User: The target sequence ends in a phenylalanine, a large ring at the very tip of the chain. How does a nanobody engage it? The target is a DUF2693 domain-containing protein from a Flavobacteriales bacterium, possibly just one domain of it.

Target: MNLVKETVAQMKGIPEEKELVEALQKAIFEITFNKLDGEERIMTCTKITDMIPEESRPKTDKKAKEGTVTVWDINAKGWRSFRYDRVTKAVPCIF

Starting nanobody: DVQLVESGGGVVQPGGSLRLSCVASGYDSRFDIMGWYRQAPGKEREKVAHIFSRGTAGYADSAKGRFTISRDESKNTVYLQMNSLRPEDTAAYYCRAASFSGREGYWGQGTLVTVSS

The two are predicted to dock like this:
């Protein structure tokens, strides 16, 4: 680990994008991210298949655009995407 | 059953340092996220720092630049190195650990840190 060098993600305790996607498949997260206008949004979300209504589950292996993460927004009951580089907090809801 | 046991608390002068340790034991004591919380008298418990199993760490604003969380997976232990301590850091410090599949995390019993001038 490079203790001298800091990144925005490292200072905020945000897992690497691949690790975050893998964790979302196992848990519900509270994700905080900034919208283009600078407003902060907090979303309770997951990629756990059993948490997604059967009729809403993905039917194909369509890949997300580079740098975006697609999740099920539990409160809005719909799919959402956010850019990884705009995430400011990513923690499991039970933590 | 899982147990988290903190150690390393004590009394220290302002500007001093302490290192807290938390050892996890019990069945399936591998955790996806571990962290430290604190509760000062009359205040709500607040997160101080967290660390994922692959080493990414995050800090509350009050801890940034002064505290360092780390973990040793071979010992199931998480540490909190606290430097430049201030009277405002006086609190009971609690270890917490959770797995992504779990519904609730586990808490330690706490270790007292007193920073007195």

Advisor: That residue, F95, is surrounded by the binder's I33, Y37, K47, H50, R96 and A98, numbered sequentially rather than by an antibody scheme. All structures and outcomes here are model predictions, untested by experiment. The best design so far is the template for each candidate.

User: What does F100Y do? In the binder's CDR3, F100 packs against the target's A23, K26, A27, F29 and P92.

Advisor: It comes out far ahead in the prediction and becomes the template. Y100 keeps the same neighbors. Its hydroxyl may suit a partly exposed edge of this largely nonpolar patch, but no new contact explains the gain.

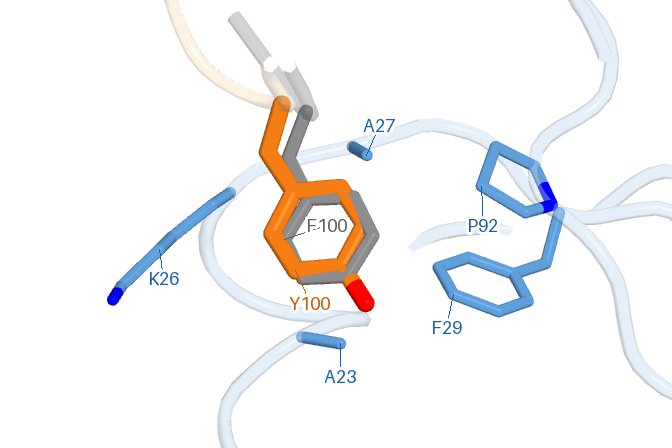
F100Y beside target A23, K26, A27, F29 and P92, with the old side chain gray, the new one orange and the target blue. Each close-up shows one of several predicted models, with close polar atoms joined by dashes; the text follows the consensus of the predictions, so the two can differ.

User: And I33Y+Y100I? I33, in CDR1, lies against target P92 and F95, while Y100 covers the patch around F29.

Advisor: The prediction puts it far behind, with no reliable pose. Tyrosine might crowd F95, or isoleucine might cover less than a ring does.

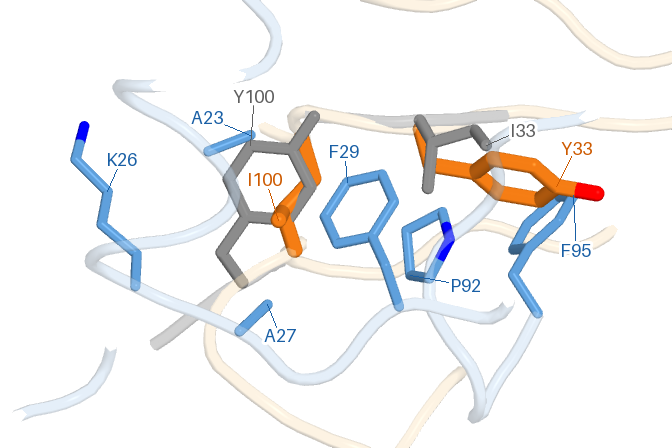
I33Y+Y100I on the template's pose, near target F29, P92 and F95.

User: What about I33M+E104S? Besides I33, it replaces CDR3's E104, which grazes target I94.

Advisor: This comes out far behind too, and its placement is uncertain. Flexible methionine may fit less snugly than isoleucine, though E104S could also be responsible.

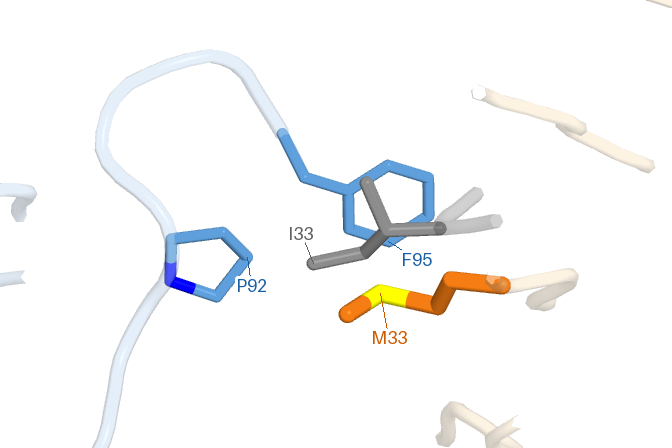
I33M beside target P92 and F95.

User: Take R54N+R96M. In CDR2, R54 rests on target E19 and forms a salt bridge with E22. In CDR3, R96 packs against F95 and hydrogen-bonds to the I94 backbone.

Advisor: It falls far behind, without a dependable pose. Both positive charges are gone, and methionine cannot donate that hydrogen bond. Either loss could matter.

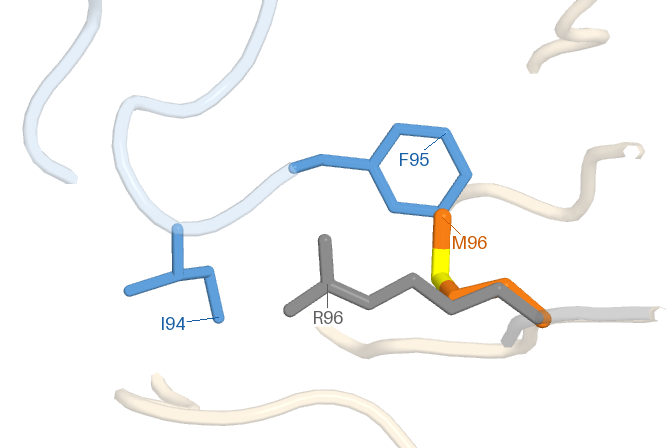
R96M on the template's pose, beside target I94 and F95.

User: How does F52N fare? The CDR2 ring touches target P15 and P92.

Advisor: Far behind in the prediction, with no settled pose. Prolines pack well against aromatic faces, and a small polar amide probably cannot span these two.

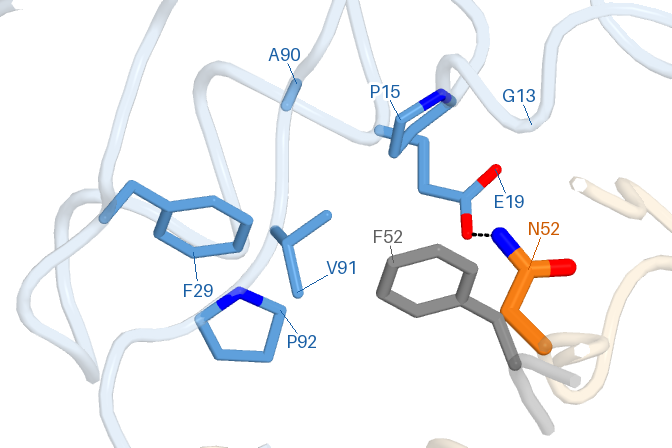
F52N among target P15, F29, V91 and P92.

User: Then F52Y+R103G? It replaces that same ring and CDR3's R103, which brushes target I94.

Advisor: The pair comes out far behind and cannot be placed reliably. The hydroxyl may not fit there, or glycine may loosen CDR3.

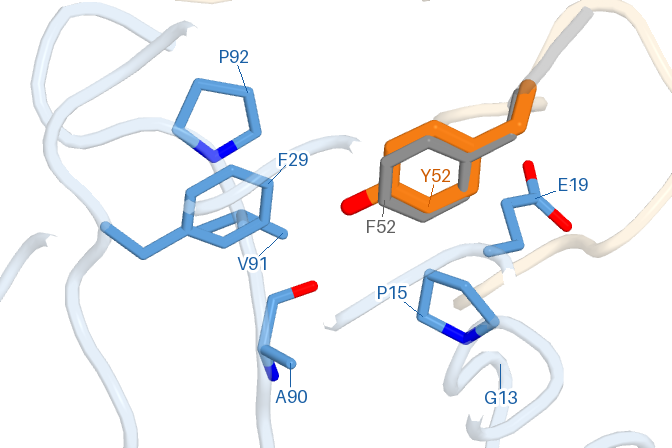
F52Y on the template's pose, near target P15 and P92.

User: What of R54Y+R103M, replacing the arginines by target E22 and I94?

Advisor: It trails by a wide margin, its pose unresolved. Tyrosine cannot form the salt bridge, a plausible cost, but R103M clouds the attribution.

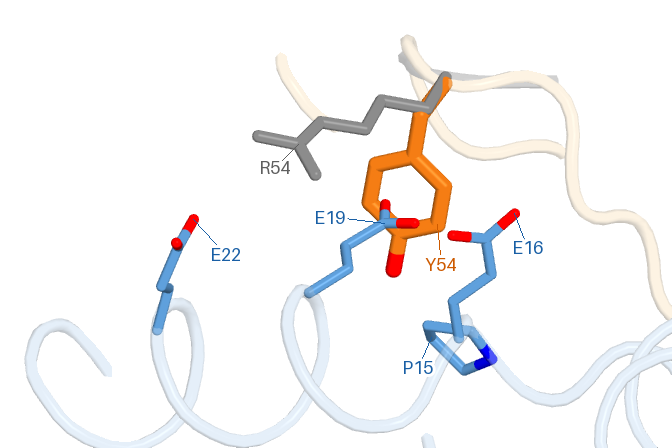
R54Y on the template's pose, near target E19 and E22.

User: Suppose the substitution is Y100D, at the ring lying on target A23, K26, A27, F29 and P92.

Advisor: That lands far behind, with no trustworthy pose. Although K26 offers an opposite charge, aspartate probably loses too much packing and is costly to bury.

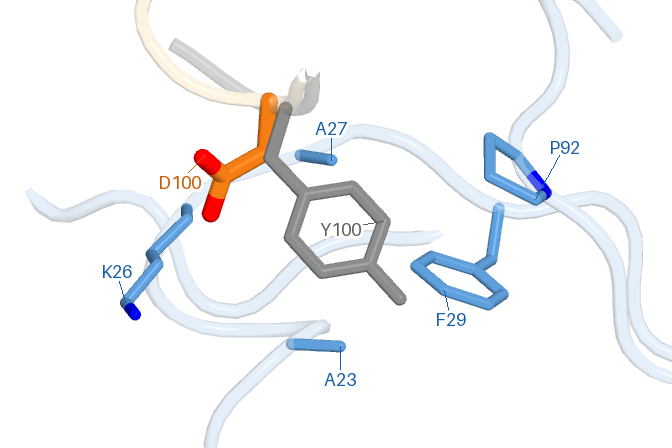
Y100D on the template's pose, near target K26, F29 and P92.

User: And T56I+R96N? CDR2's T56 meets target Q10, G13, I14 and P15, while R96 holds I94 and F95.

Advisor: The prediction leaves it far behind and unsure of its position. Isoleucine may crowd the target's loop, or asparagine may be too short to reach I94.

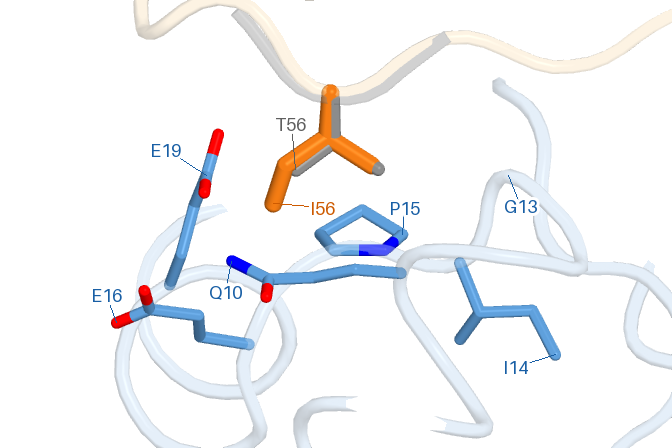
T56I on the template's pose, beside target Q10, G13, I14 and P15.

User: How about R54T+Y100R, changing the partners of target E22 and the F29 patch?

Advisor: It comes out far behind, with no clear pose. Threonine gives up the salt bridge, and arginine would bring a like charge near K26. Their effects cannot be separated.

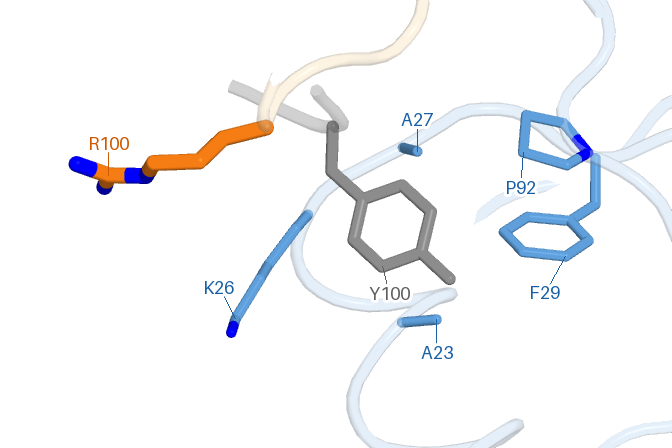
Y100R on the template's pose, near target K26, F29 and P92.

User: What does I33L alone do, at the contact with target P92 and F95?

Advisor: It drops far behind, and the pose becomes uncertain. Leucine matches isoleucine in size but branches farther from the backbone, so shape seems to matter beyond hydrophobicity.

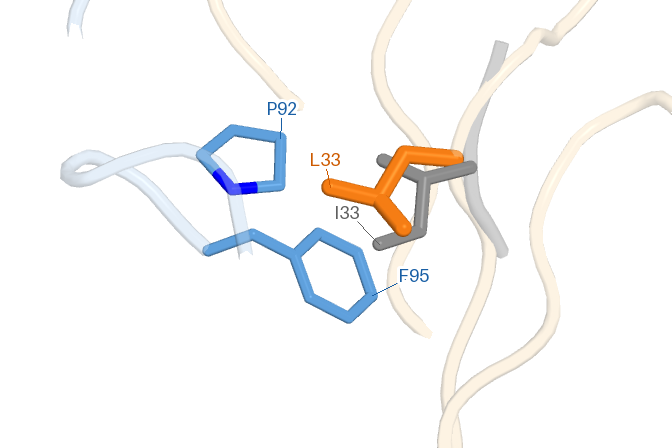
I33L on the template's pose, beside target P92 and F95.

User: And R96E, where arginine contacts target I94 and F95?

Advisor: Far behind, without a credible pose. Glutamate cannot donate the hydrogen bond, and may be repelled by F95's terminal carboxylate, if the chain really ends there.

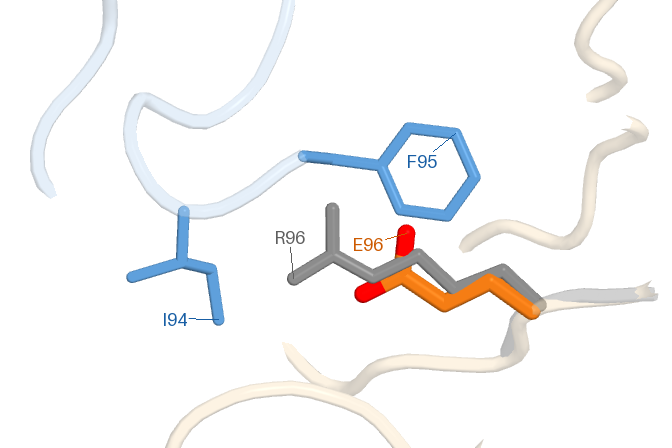
R96E on the template's pose, beside target I94 and F95.

User: What happens with R54I+R96L, at the arginines facing target E22 and F95?

Advisor: This candidate comes out far behind and has no firm placement. Nonpolar side chains can supply neither the salt bridge nor the hydrogen bond, though which matters more is unclear.

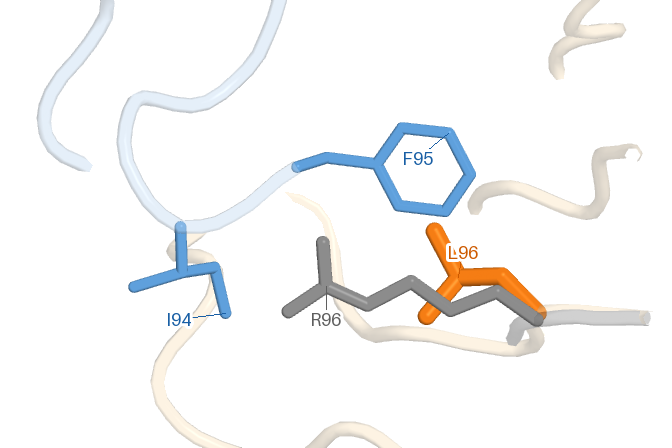
R96L on the template's pose, beside target I94 and F95.

User: Consider R96K+S101T. R96 bonds to the target's I94 backbone and packs against F95; S101, in CDR3, has no consistent contact.

Advisor: It comes out ahead in the prediction, and both substitutions enter the template. K96 still packs against F95 and hydrogen-bonds to the backbones of both I94 and F95. The binder's A98 trades F95 for I94, and K47 loses its F95 contact. Lysine plausibly suits the chain end, but T101, though without steady contact, could contribute by shaping the loop.

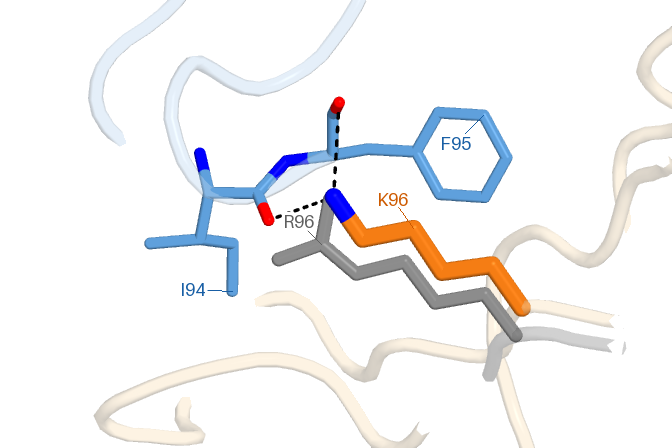
R96K beside target I94 and F95.

User: What about F52L, between target P15 and P92?

Advisor: It finishes far behind the new template, with no convincing pose. Together with F52N, this suggests that the prolines need a broad, flat ring.

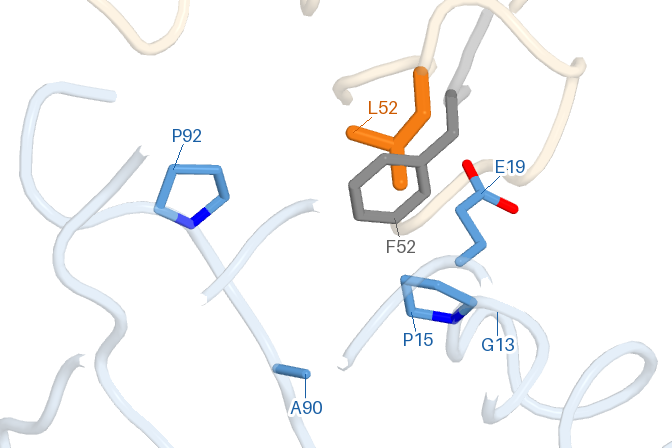
F52L near target P15 and P92.

User: And G58A+A97V? CDR2's G58 skims target K12 and G13, and CDR3's A97 has no lasting contact.

Advisor: The prediction places it ahead, so both are carried forward. A58 lightly touches G13, and V97 grazes F95. The binder's K47 regains F95 and T56 packs against P15, while H50 loses its hydrogen bond to the G13 backbone. Such light contacts hardly explain the gain; either substitution might steady the binder's own structure.

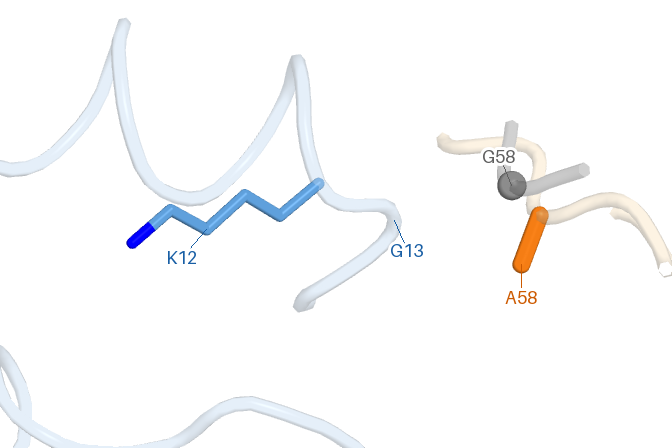
G58A near target K12 and G13.

User: How does A57L+V97D do? A57, in CDR2, just reaches target Q10 and G13, as V97 does F95.

Advisor: It comes out far behind. L57 still only brushes Q10 and G13, D97 has no steady contact, and the binder shifts. Its I33 moves from F95 to A23 and F29, Y37 lets go of F95, and F31 gains a backbone hydrogen bond to K26. A charge at 97 may disturb the base of CDR3, though leucine could share the blame.

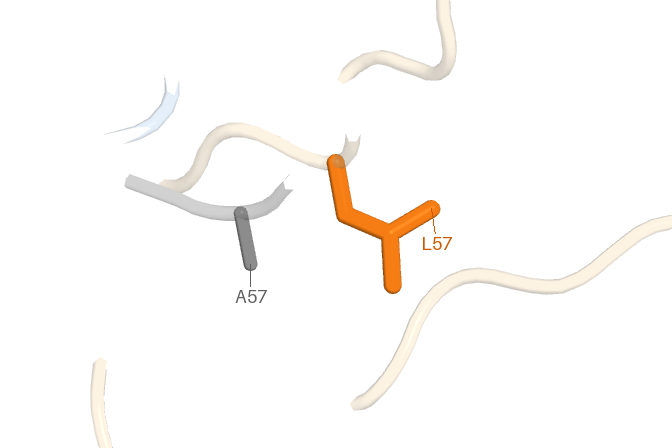
A57L, with no target residue close enough to be drawn.

User: What of S99E+R103Y? Both original CDR3 residues only graze target I94.

Advisor: The pair ends up far behind, with no dependable pose. Those faint contacts do not explain it; a more negative CDR3 may suit the target's chain end poorly.

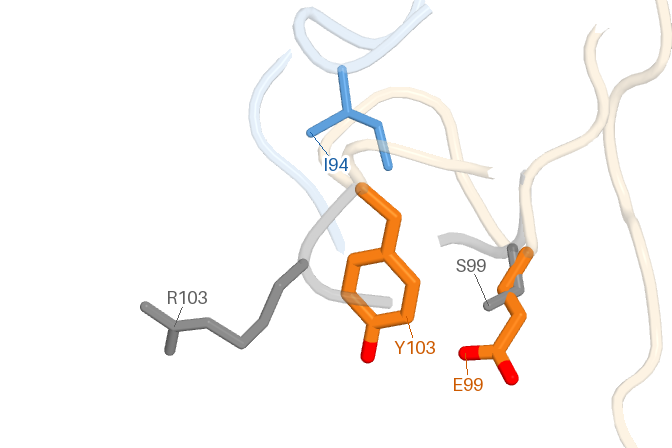
S99E+R103Y on the template's pose, near target I94.

User: Which design is best overall, and what does this target want?

Advisor: The best carries G58A+R96K+A97V+F100Y+S101T. It comes out far ahead of the start in the prediction, with moderate confidence in its interface.

Final nanobody: DVQLVESGGGVVQPGGSLRLSCVASGYDSRFDIMGWYRQAPGKEREKVAHIFSRGTAAYADSAKGRFTISRDESKNTVYLQMNSLRPEDTAAYYCKVASYTGREGYWGQGTLVTVSS

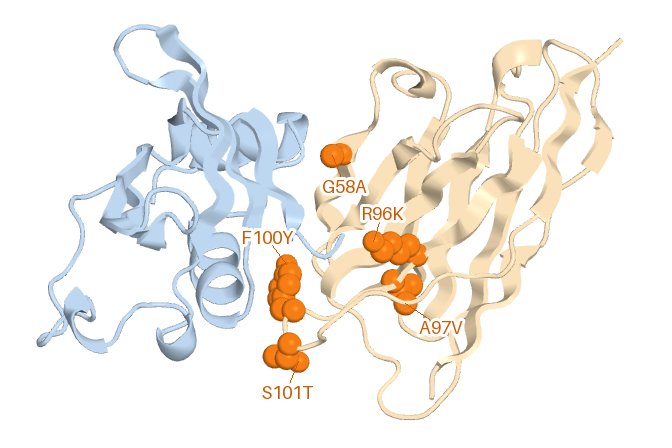
The final complex, with the target pale blue, the binder pale orange and the changed side chains as orange spheres.

The predictions favor enclosing target F95 with the binder's I33, Y37, K47, H50 and A98, with isoleucine's particular shape at 33 and Y37 bonding to the backbone. Position 96 appears to want a long, positive hydrogen-bond donor, lysine in the best design. Aromatic rings cover the nonpolar patches: phenylalanine at 52 for target P15 and P92, and tyrosine at 100 for A23, K26, A27, F29 and P92.

T56 lies along the target's G13 to P15 loop, and R54 rests on E19, although its E22 salt bridge is absent from the final model. Both were changed only in pairs, so the case for keeping them is weaker, and A58, V97 and T101 likewise have no individual credit. The predictions argue against nonaromatic replacements at 52 or 100, leucine at 33, and acidic residues at 96 or 100, and more tentatively at 97 or 99.